The target is a DUF4313 domain-containing protein from Bacillota.

Target sequence: MTFEIKDYFETPIILEPRVELYTVYDFMGKELPGLAIVLDMPIQGADEKEQFAILTKSFGEFLGLKNSAYVDINNCPFAPQLLNRGFAKDTGLYKESGFCSYPLWTFDETVLKETGGEKYERYARAYDEYMEL

Starting minibinder: NRMIAEGRAEFIRLVRERHRKYGISPERTEAFVAQAEEITTLRDAKAAERLFLDVFGDEVPEEFKREMRELFRDLKEVIAANS

Co-folded model of the target and the binder:
């Protein structure tokens, strides 16, 4: 899955999401994977990609909403262009930290499975097992 | 389940009151309420309590957190009794 966005100068940029995992903790210090989304820019004429940005931000705590992460809109001012395209929805929740506001998005499970493979499956299994307790 | 839905509605009413008491904006309160509307199981209630603490916990007084913990406890008791 790829997205076309426009930068500050209205130059089109093609982005491809990639799932990564943060290390986060519950209130007892139990280590759990947290959902991270990295945005890559495909290199024209090659099978390689460059990391363009890290879309998400972790505060180190386990998040009680599946397939969700805070978005680093301060480093990713283009991020709103990714909403409502079958990729992510804004929950309307946000966290304030360091005089910045970080919106909480929920990402589409189908896209996460397709893009994330085994990394997503590790995240999803850990989340479900933790919530069953 | 009718009893769980009624308990959830009461929980949401009290959530709105507590968020207002502690100065949380109506917009932010309703975003949380939208997640709370999805609660039907103990797992859902546990997740929502975690979400509350993650989103608001660093911003709010311990008294607010204690009051919210009590609301979640009461909701969990209703769910447990009717599951």
């Amino acid at each position: 899955m790829t997205f076309e966005i426009k930068d500050y100068f209205e130059t089109p940029i093609i982005l491809e999401p990639r799932v990564e995992l943060y290390t986060v903790y519950d209130f007892m210090g139990k280590e759990l994977p947290g959902l991270a989304i990295v945005l890559d820019m495909p290199i024209q004429g090659a099978d390689e990609k460059e990391q363009f940005a890290i879309l998400t931000k972790s505060f180190g705590e386990f998040l009680g909403l599946k397939n969700s992460a805070y978005v680093d809109i301060n480093n990713c001012p283009f991020a709103p262009q990714l909403l409502n395209r079958g990729f992510a929805k804004d929950t309307g929740l946000y966290k304030e930290s360091g005089f910045c506001s970080y919106p909480l998005w929920t990402f589409d499970e189908t896209v996460l499975k397709e893009t994330g493979g085994e990394k997503y499956e590790r995240y999803a299994r850990a989340y479900d097992e933790y919530m069953e307790l | 389940n009718r009893m769980i839905a009624e308990g959830r509605a009461e929980f949401i009413r009290l959530v709105r009151e507590r968020h207002r008491k502690y100065g949380i904006s109506p917009e932010r309160t309703e975003a949380f309420v939208a997640q709370a509307e999805e609660i039907t199981t103990l797992r859902d209630a546990k997740a929502a309590e975690r979400l509350f603490l993650d989103v608001f916990g660093d911003e709010v007084p311990e008294e607010f957190k204690r009051e919210m913990r009590e609301l979640f406890r009461d909701l969990k008791e209703v769910i447990a009794a009717n599951s």

Nothing here was measured; all structures and effects on binding are computed predictions.

Q: Is the binder predicted to be worse after Ala47Asn than the starting design, the running best?

A: Yes, far worse. Asn47 still meets target Met131, but binder Lys46 loses target Tyr130 and Met131, and binder Gln35 loses target Leu65. A larger, polar residue here may unsettle the fit.

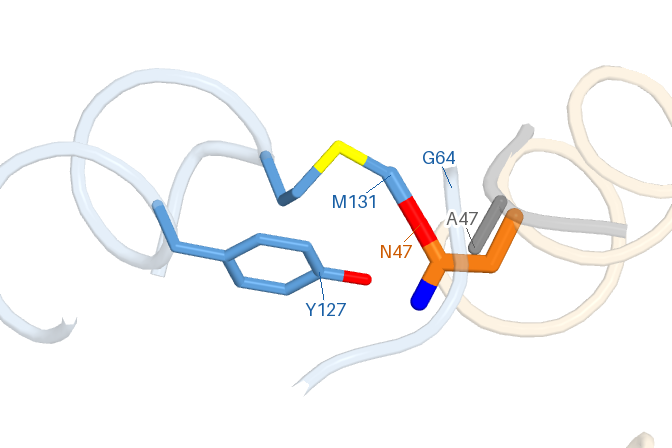
Ala47Asn beside target Tyr127 and Met131, with the old side chain gray, the new one orange and target residues blue. Each close-up shows one of several predicted models, with close polar atoms joined by dashes; the description keeps to bonds found in a majority of the models.

Q: Where does the Arg43Glu, Glu59Asp mutant stand against the running best in predicted binding?

A: Far behind. Binder Arg43's salt bridges to target Asp128 and Glu132 vanish, and binder Asp59 puts negative charge near target Glu96. Both changes plausibly suit these acidic patches poorly.

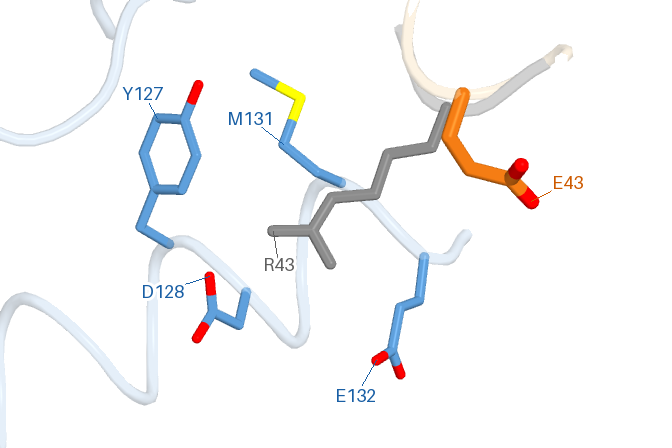
Arg43Glu beside target Asp128, Met131 and Glu132.

Q: Would Gln35Glu with Asp54Asn be worth keeping?

A: Not especially; predicted binding barely changes. Binder position 35 still rests on target Leu65. Position 54 sheds its like-charge approach to target Glu61 and hydrogen-bonds to the backbone of target Phe62, but loses a salt bridge to target Lys95. Gains and losses may cancel.

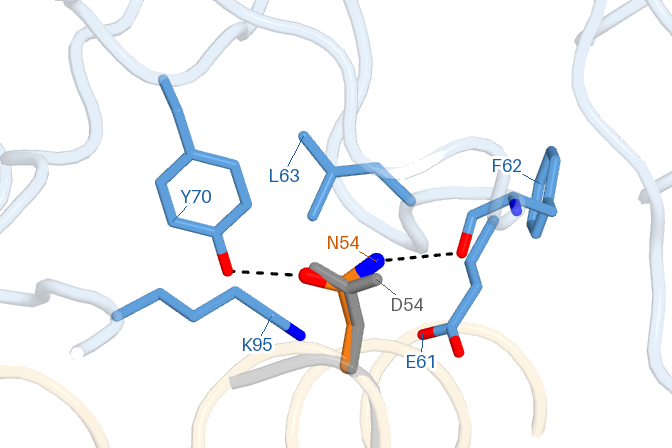
Asp54Asn among target Glu61, Phe62, Tyr70 and Lys95.

Q: Is Lys46Gln expected to leave the target bound more firmly than the running best does?

A: No, less firmly. Binder Lys46 hydrogen-bonds to the backbone of target Tyr130 and lies against target Met131. Glutamine, shorter and uncharged, keeps no lasting contact.

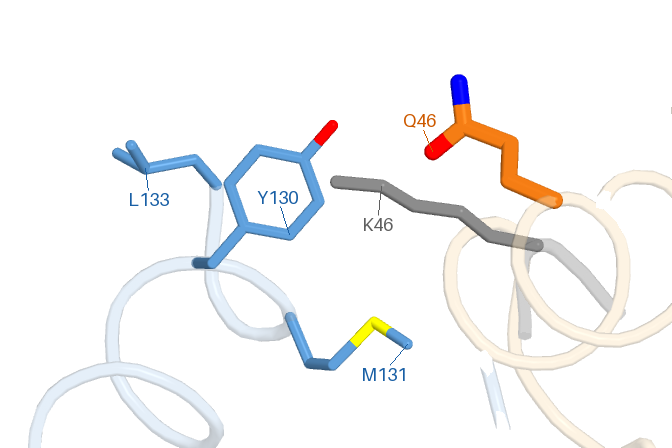
Lys46Gln near target Tyr130, Met131 and Leu133.

Q: Does Val55Met make a worse binder than the running best?

A: Yes, predicted binding is far worse. Binder Val55 only grazes target Tyr70 and Leu93 through Lys95. Methionine may be too long, but the mutant cannot be placed reliably on the target.

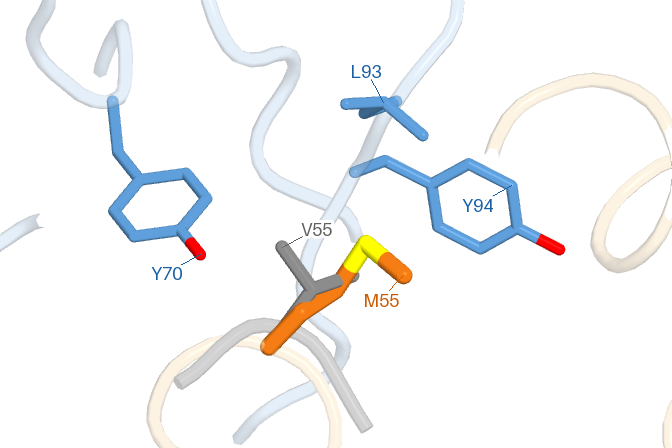
Val55Met near target Tyr70, Leu93 and Tyr94.

Q: Where does Phe32Glu stand relative to the running best?

A: Far behind in modelled binding. Glu32 touches target Leu93 more than phenylalanine does, yet binder Lys46 loses its contacts and binder Asp54 leaves target Leu63. Replacing an aromatic ring with a charge may disturb the binder's own packing.

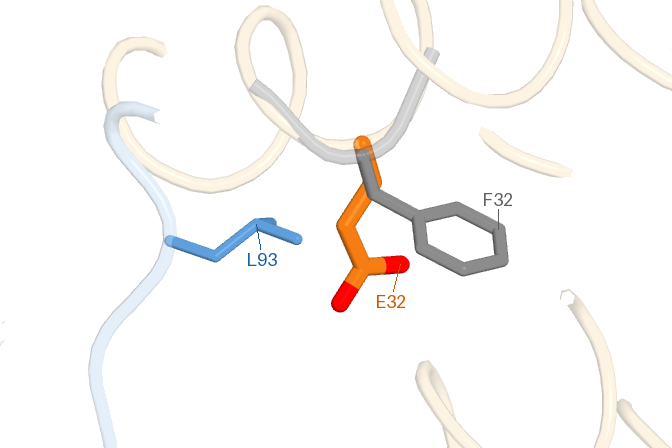
Phe32Glu beside target Leu93.

Q: If Lys46Arg and Leu51Phe were adopted, would they be worth keeping?

A: No, predicted binding declines sharply. The original residues contact target Tyr130 and Met131 (Lys46) and target Leu93 (Leu51). The bulkier pair yields no dependable complex, and neither change can be blamed alone.

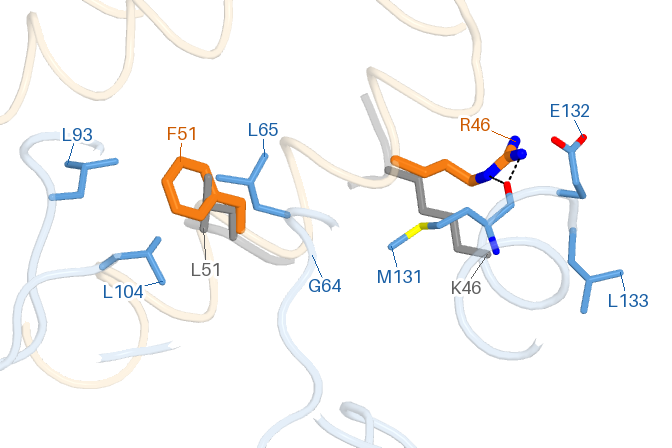
Leu51Phe and Lys46Arg with target Leu65, Leu93 and Met131.

Q: Does Asp54Trp hold the target more firmly than the running best?

A: No, much less firmly in the prediction. Binder Asp54 fits against target Leu63, hydrogen-bonds to target Tyr70 and pairs with target Lys95. Tryptophan may overfill this site, though its placement is uncertain.

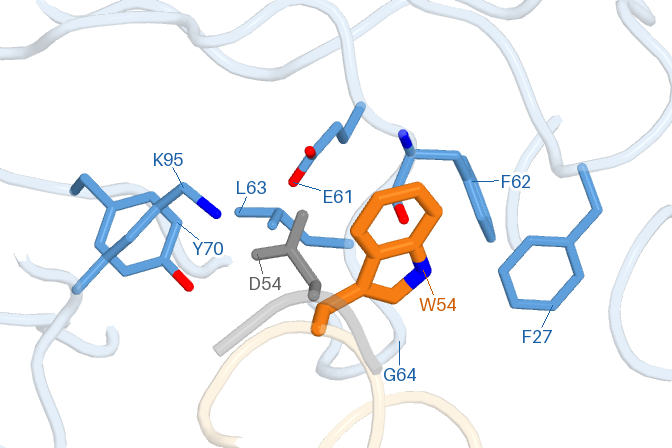
Asp54Trp among target Leu63, Tyr70 and Lys95.

Q: Is the binder worse after Asp54Met than the running best is?

A: Yes, it is predicted to be far worse, with no trustworthy bound structure. Flexible methionine fares badly too, suggesting that binder position 54 needs a short, polar side chain.

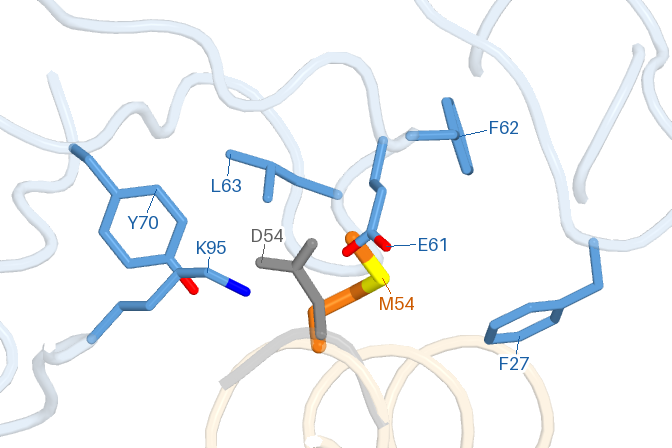
Asp54Met among target Glu61, Tyr70 and Lys95.

Q: Where does the Phe32Ile, Glu59Arg mutant stand against the running best?

A: Far behind in predicted binding. Binder Phe32 skims target Leu93, and binder Glu59 lies against target Glu96. Arginine might seem a natural partner for that acid, but the mutant's position is unresolved, so contacts cannot explain the result.

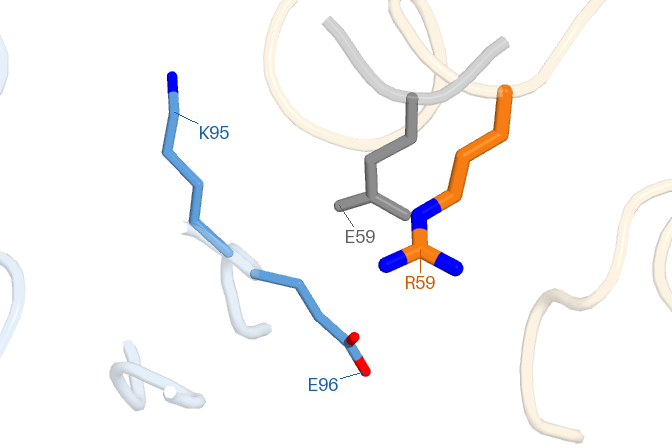
Glu59Arg near target Lys95 and Glu96, with the mutant laid onto the earlier design's pose.

Q: Would Arg28Phe with Glu59His be worth adopting?

A: No, computed binding falls steeply, and no convincing complex emerges. Binder Arg28 lies along target Tyr94 and hydrogen-bonds to its backbone, a bond phenylalanine's side chain cannot make. The change beside target Glu96 may also contribute.

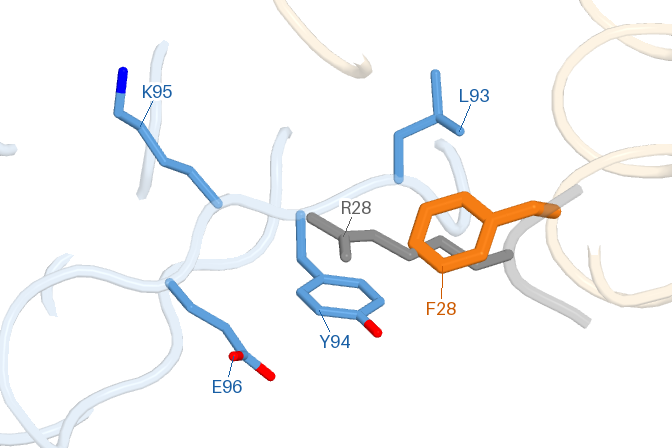
Arg28Phe near target Leu93 and Tyr94.

Q: Do Lys46His and Val55Ile leave the target bound more firmly than the running best does?

A: No, less firmly, as modelled. Binder Ile55 gains packing against target Leu93, but His46 loses the bond to target Tyr130 and only brushes target Met131. Binder Asp58 also loses its salt bridge to target Lys95.

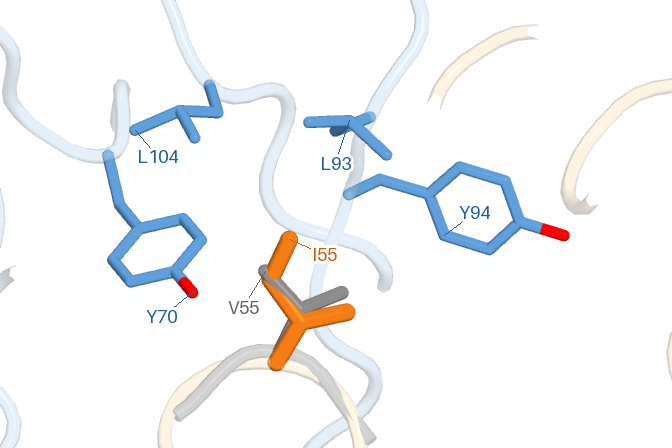
Val55Ile near target Tyr70, Leu93 and Leu104.

Q: Is the binder worse after Arg20Ala and Asp54Asn than the running best, still the starting design?

A: No, it is predicted to bind better and becomes the running best. Asn54 again trades its charge interactions for a bond to target Phe62's backbone. Binder Lys46 adds a bond to target Leu133's backbone, while binder Leu51 and Val55 settle against target Gly64 and Leu93, respectively. Binder position 20 has no persistent target contact before or after. Since Asp54Asn brings no gain alongside Gln35Glu, neither change earns sole credit.

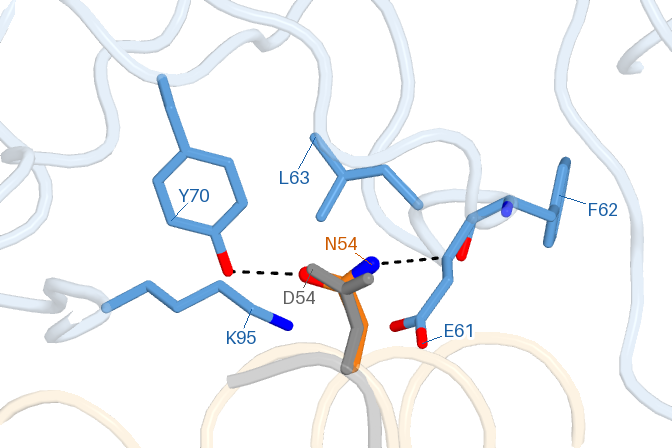
Asp54Asn beside target Phe62, Leu63, Tyr70 and Lys95.

Q: Where does His19Phe stand relative to this new running best?

A: About level in predicted binding, and it is not carried forward. Neither side chain steadily engages the target, and binder Ala47's loss of contact with target Met131 has little apparent cost.

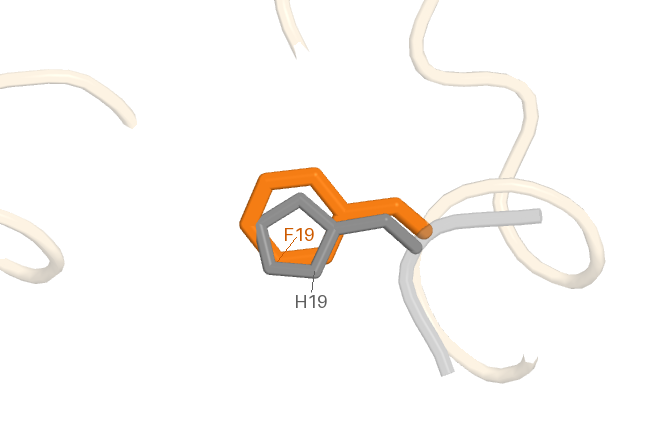
His19Phe, with no target residue close enough to draw.

Q: Would Arg43Phe and Ala47Phe be worth keeping together?

A: No, expected binding drops greatly. Phenylalanine cannot reproduce binder Arg43's salt bridges to target Asp128 and Glu132, and a ring at binder position 47 may crowd target Met131. Without a reliable complex, both explanations remain tentative.

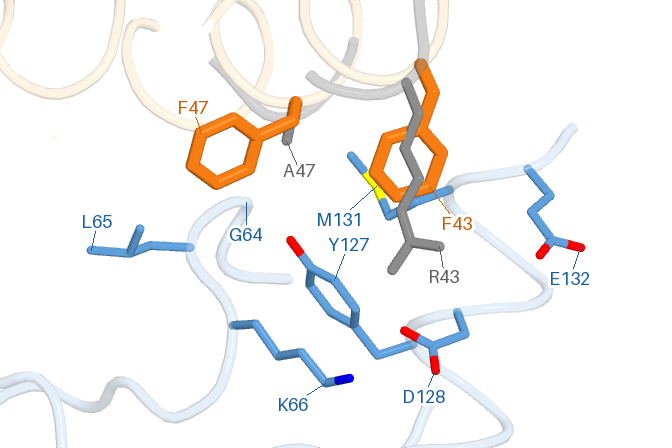
Arg43Phe and Ala47Phe near target Asp128, Met131 and Glu132.

Q: Does Arg50Ile leave the target bound more firmly than the running best does?

A: Yes, far more firmly by prediction, and the change is kept. Binder Arg50 lies against target Phe27 and Phe62, whereas Ile50 nestles against target Gly64 and Met131. Binder Asn54 gains a bond to target Gly64's backbone but gives up target Tyr70, and binder Phe56 leaves target Leu93. A compact hydrophobic residue probably suits this nonpolar patch well enough to outweigh those losses.

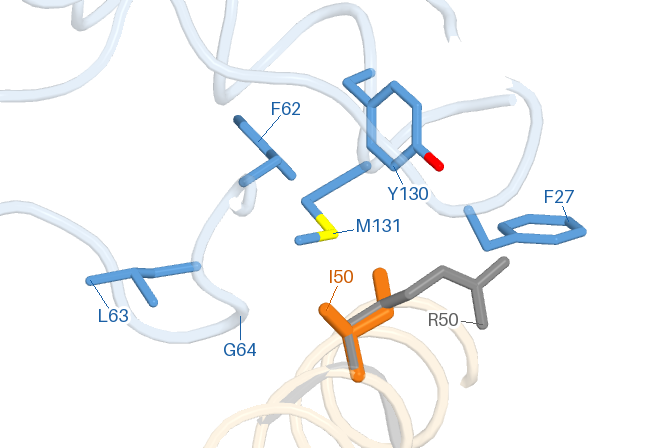
Arg50Ile among target Phe27, Phe62, Gly64 and Met131.

Q: Is the binder worse after Ala47Arg and Leu51Met than the running best is?

A: Yes, far worse in the prediction. Binder position 47 switches from target Met131 to target Leu65, while Met51 keeps target Leu65 and Leu93 but loses target Gly64. A long, charged residue may fit poorly here, though the two effects are not separated.

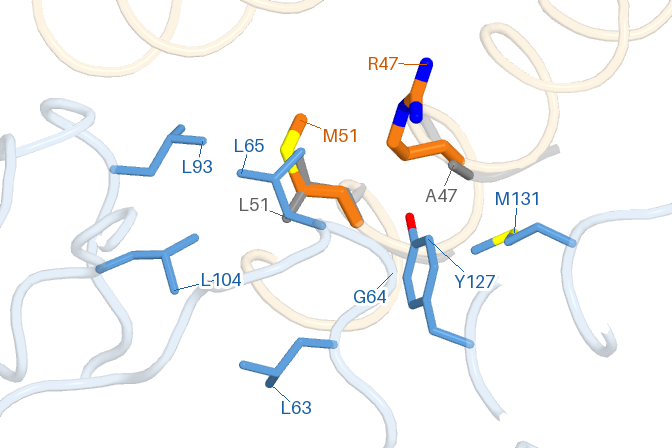
Leu51Met and Ala47Arg among target Gly64, Leu65, Leu93 and Met131.

The best design overall carries Arg20Ala, Arg50Ile and Asp54Asn. It has a confidently modelled interface and is predicted to bind far better than the start.

Final sequence: NRMIAEGRAEFIRLVRERHAKYGISPERTEAFVAQAEEITTLRDAKAAEILFLNVFGDEVPEEFKREMRELFRDLKEVIAANS

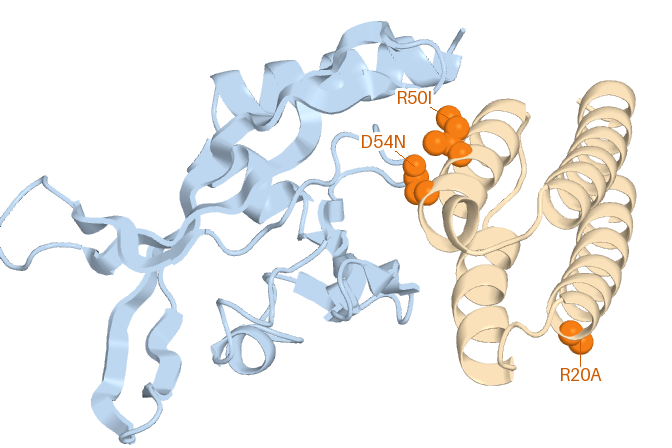
The final complex, with the target pale blue, the binder pale orange and the changed side chains as orange spheres.

The predictions favor a binder whose third helix lays modest hydrophobic side chains (Ala47, Ile50, Leu51 and Val55) across target Gly64, Leu65, Leu93 and Met131. Isoleucine at position 50 is the clearest individual gain.

Around that patch, they favor binder Arg43 facing target Asp128 and Glu132, and binder Lys46 reaching the backbone of target Tyr130 and Leu133. Binder position 54 does best short and polar, with asparagine bonding to the backbone of target Phe62 and Gly64, while binder Asp58 pairs with target Lys95. From the binder's second helix, Arg28, Ala31 and Gln35 meet target Tyr94, Leu93 and Leu65, respectively.

The predictions disfavor large hydrophobic residues at binder position 54, methionine at 55, glutamate at 32, asparagine at 47 and glutamine at 46. Every mutant that enlarges binder Ala47 or replaces binder Arg43 or Lys46 is predicted to bind worse, although several carry a second change that may share the blame.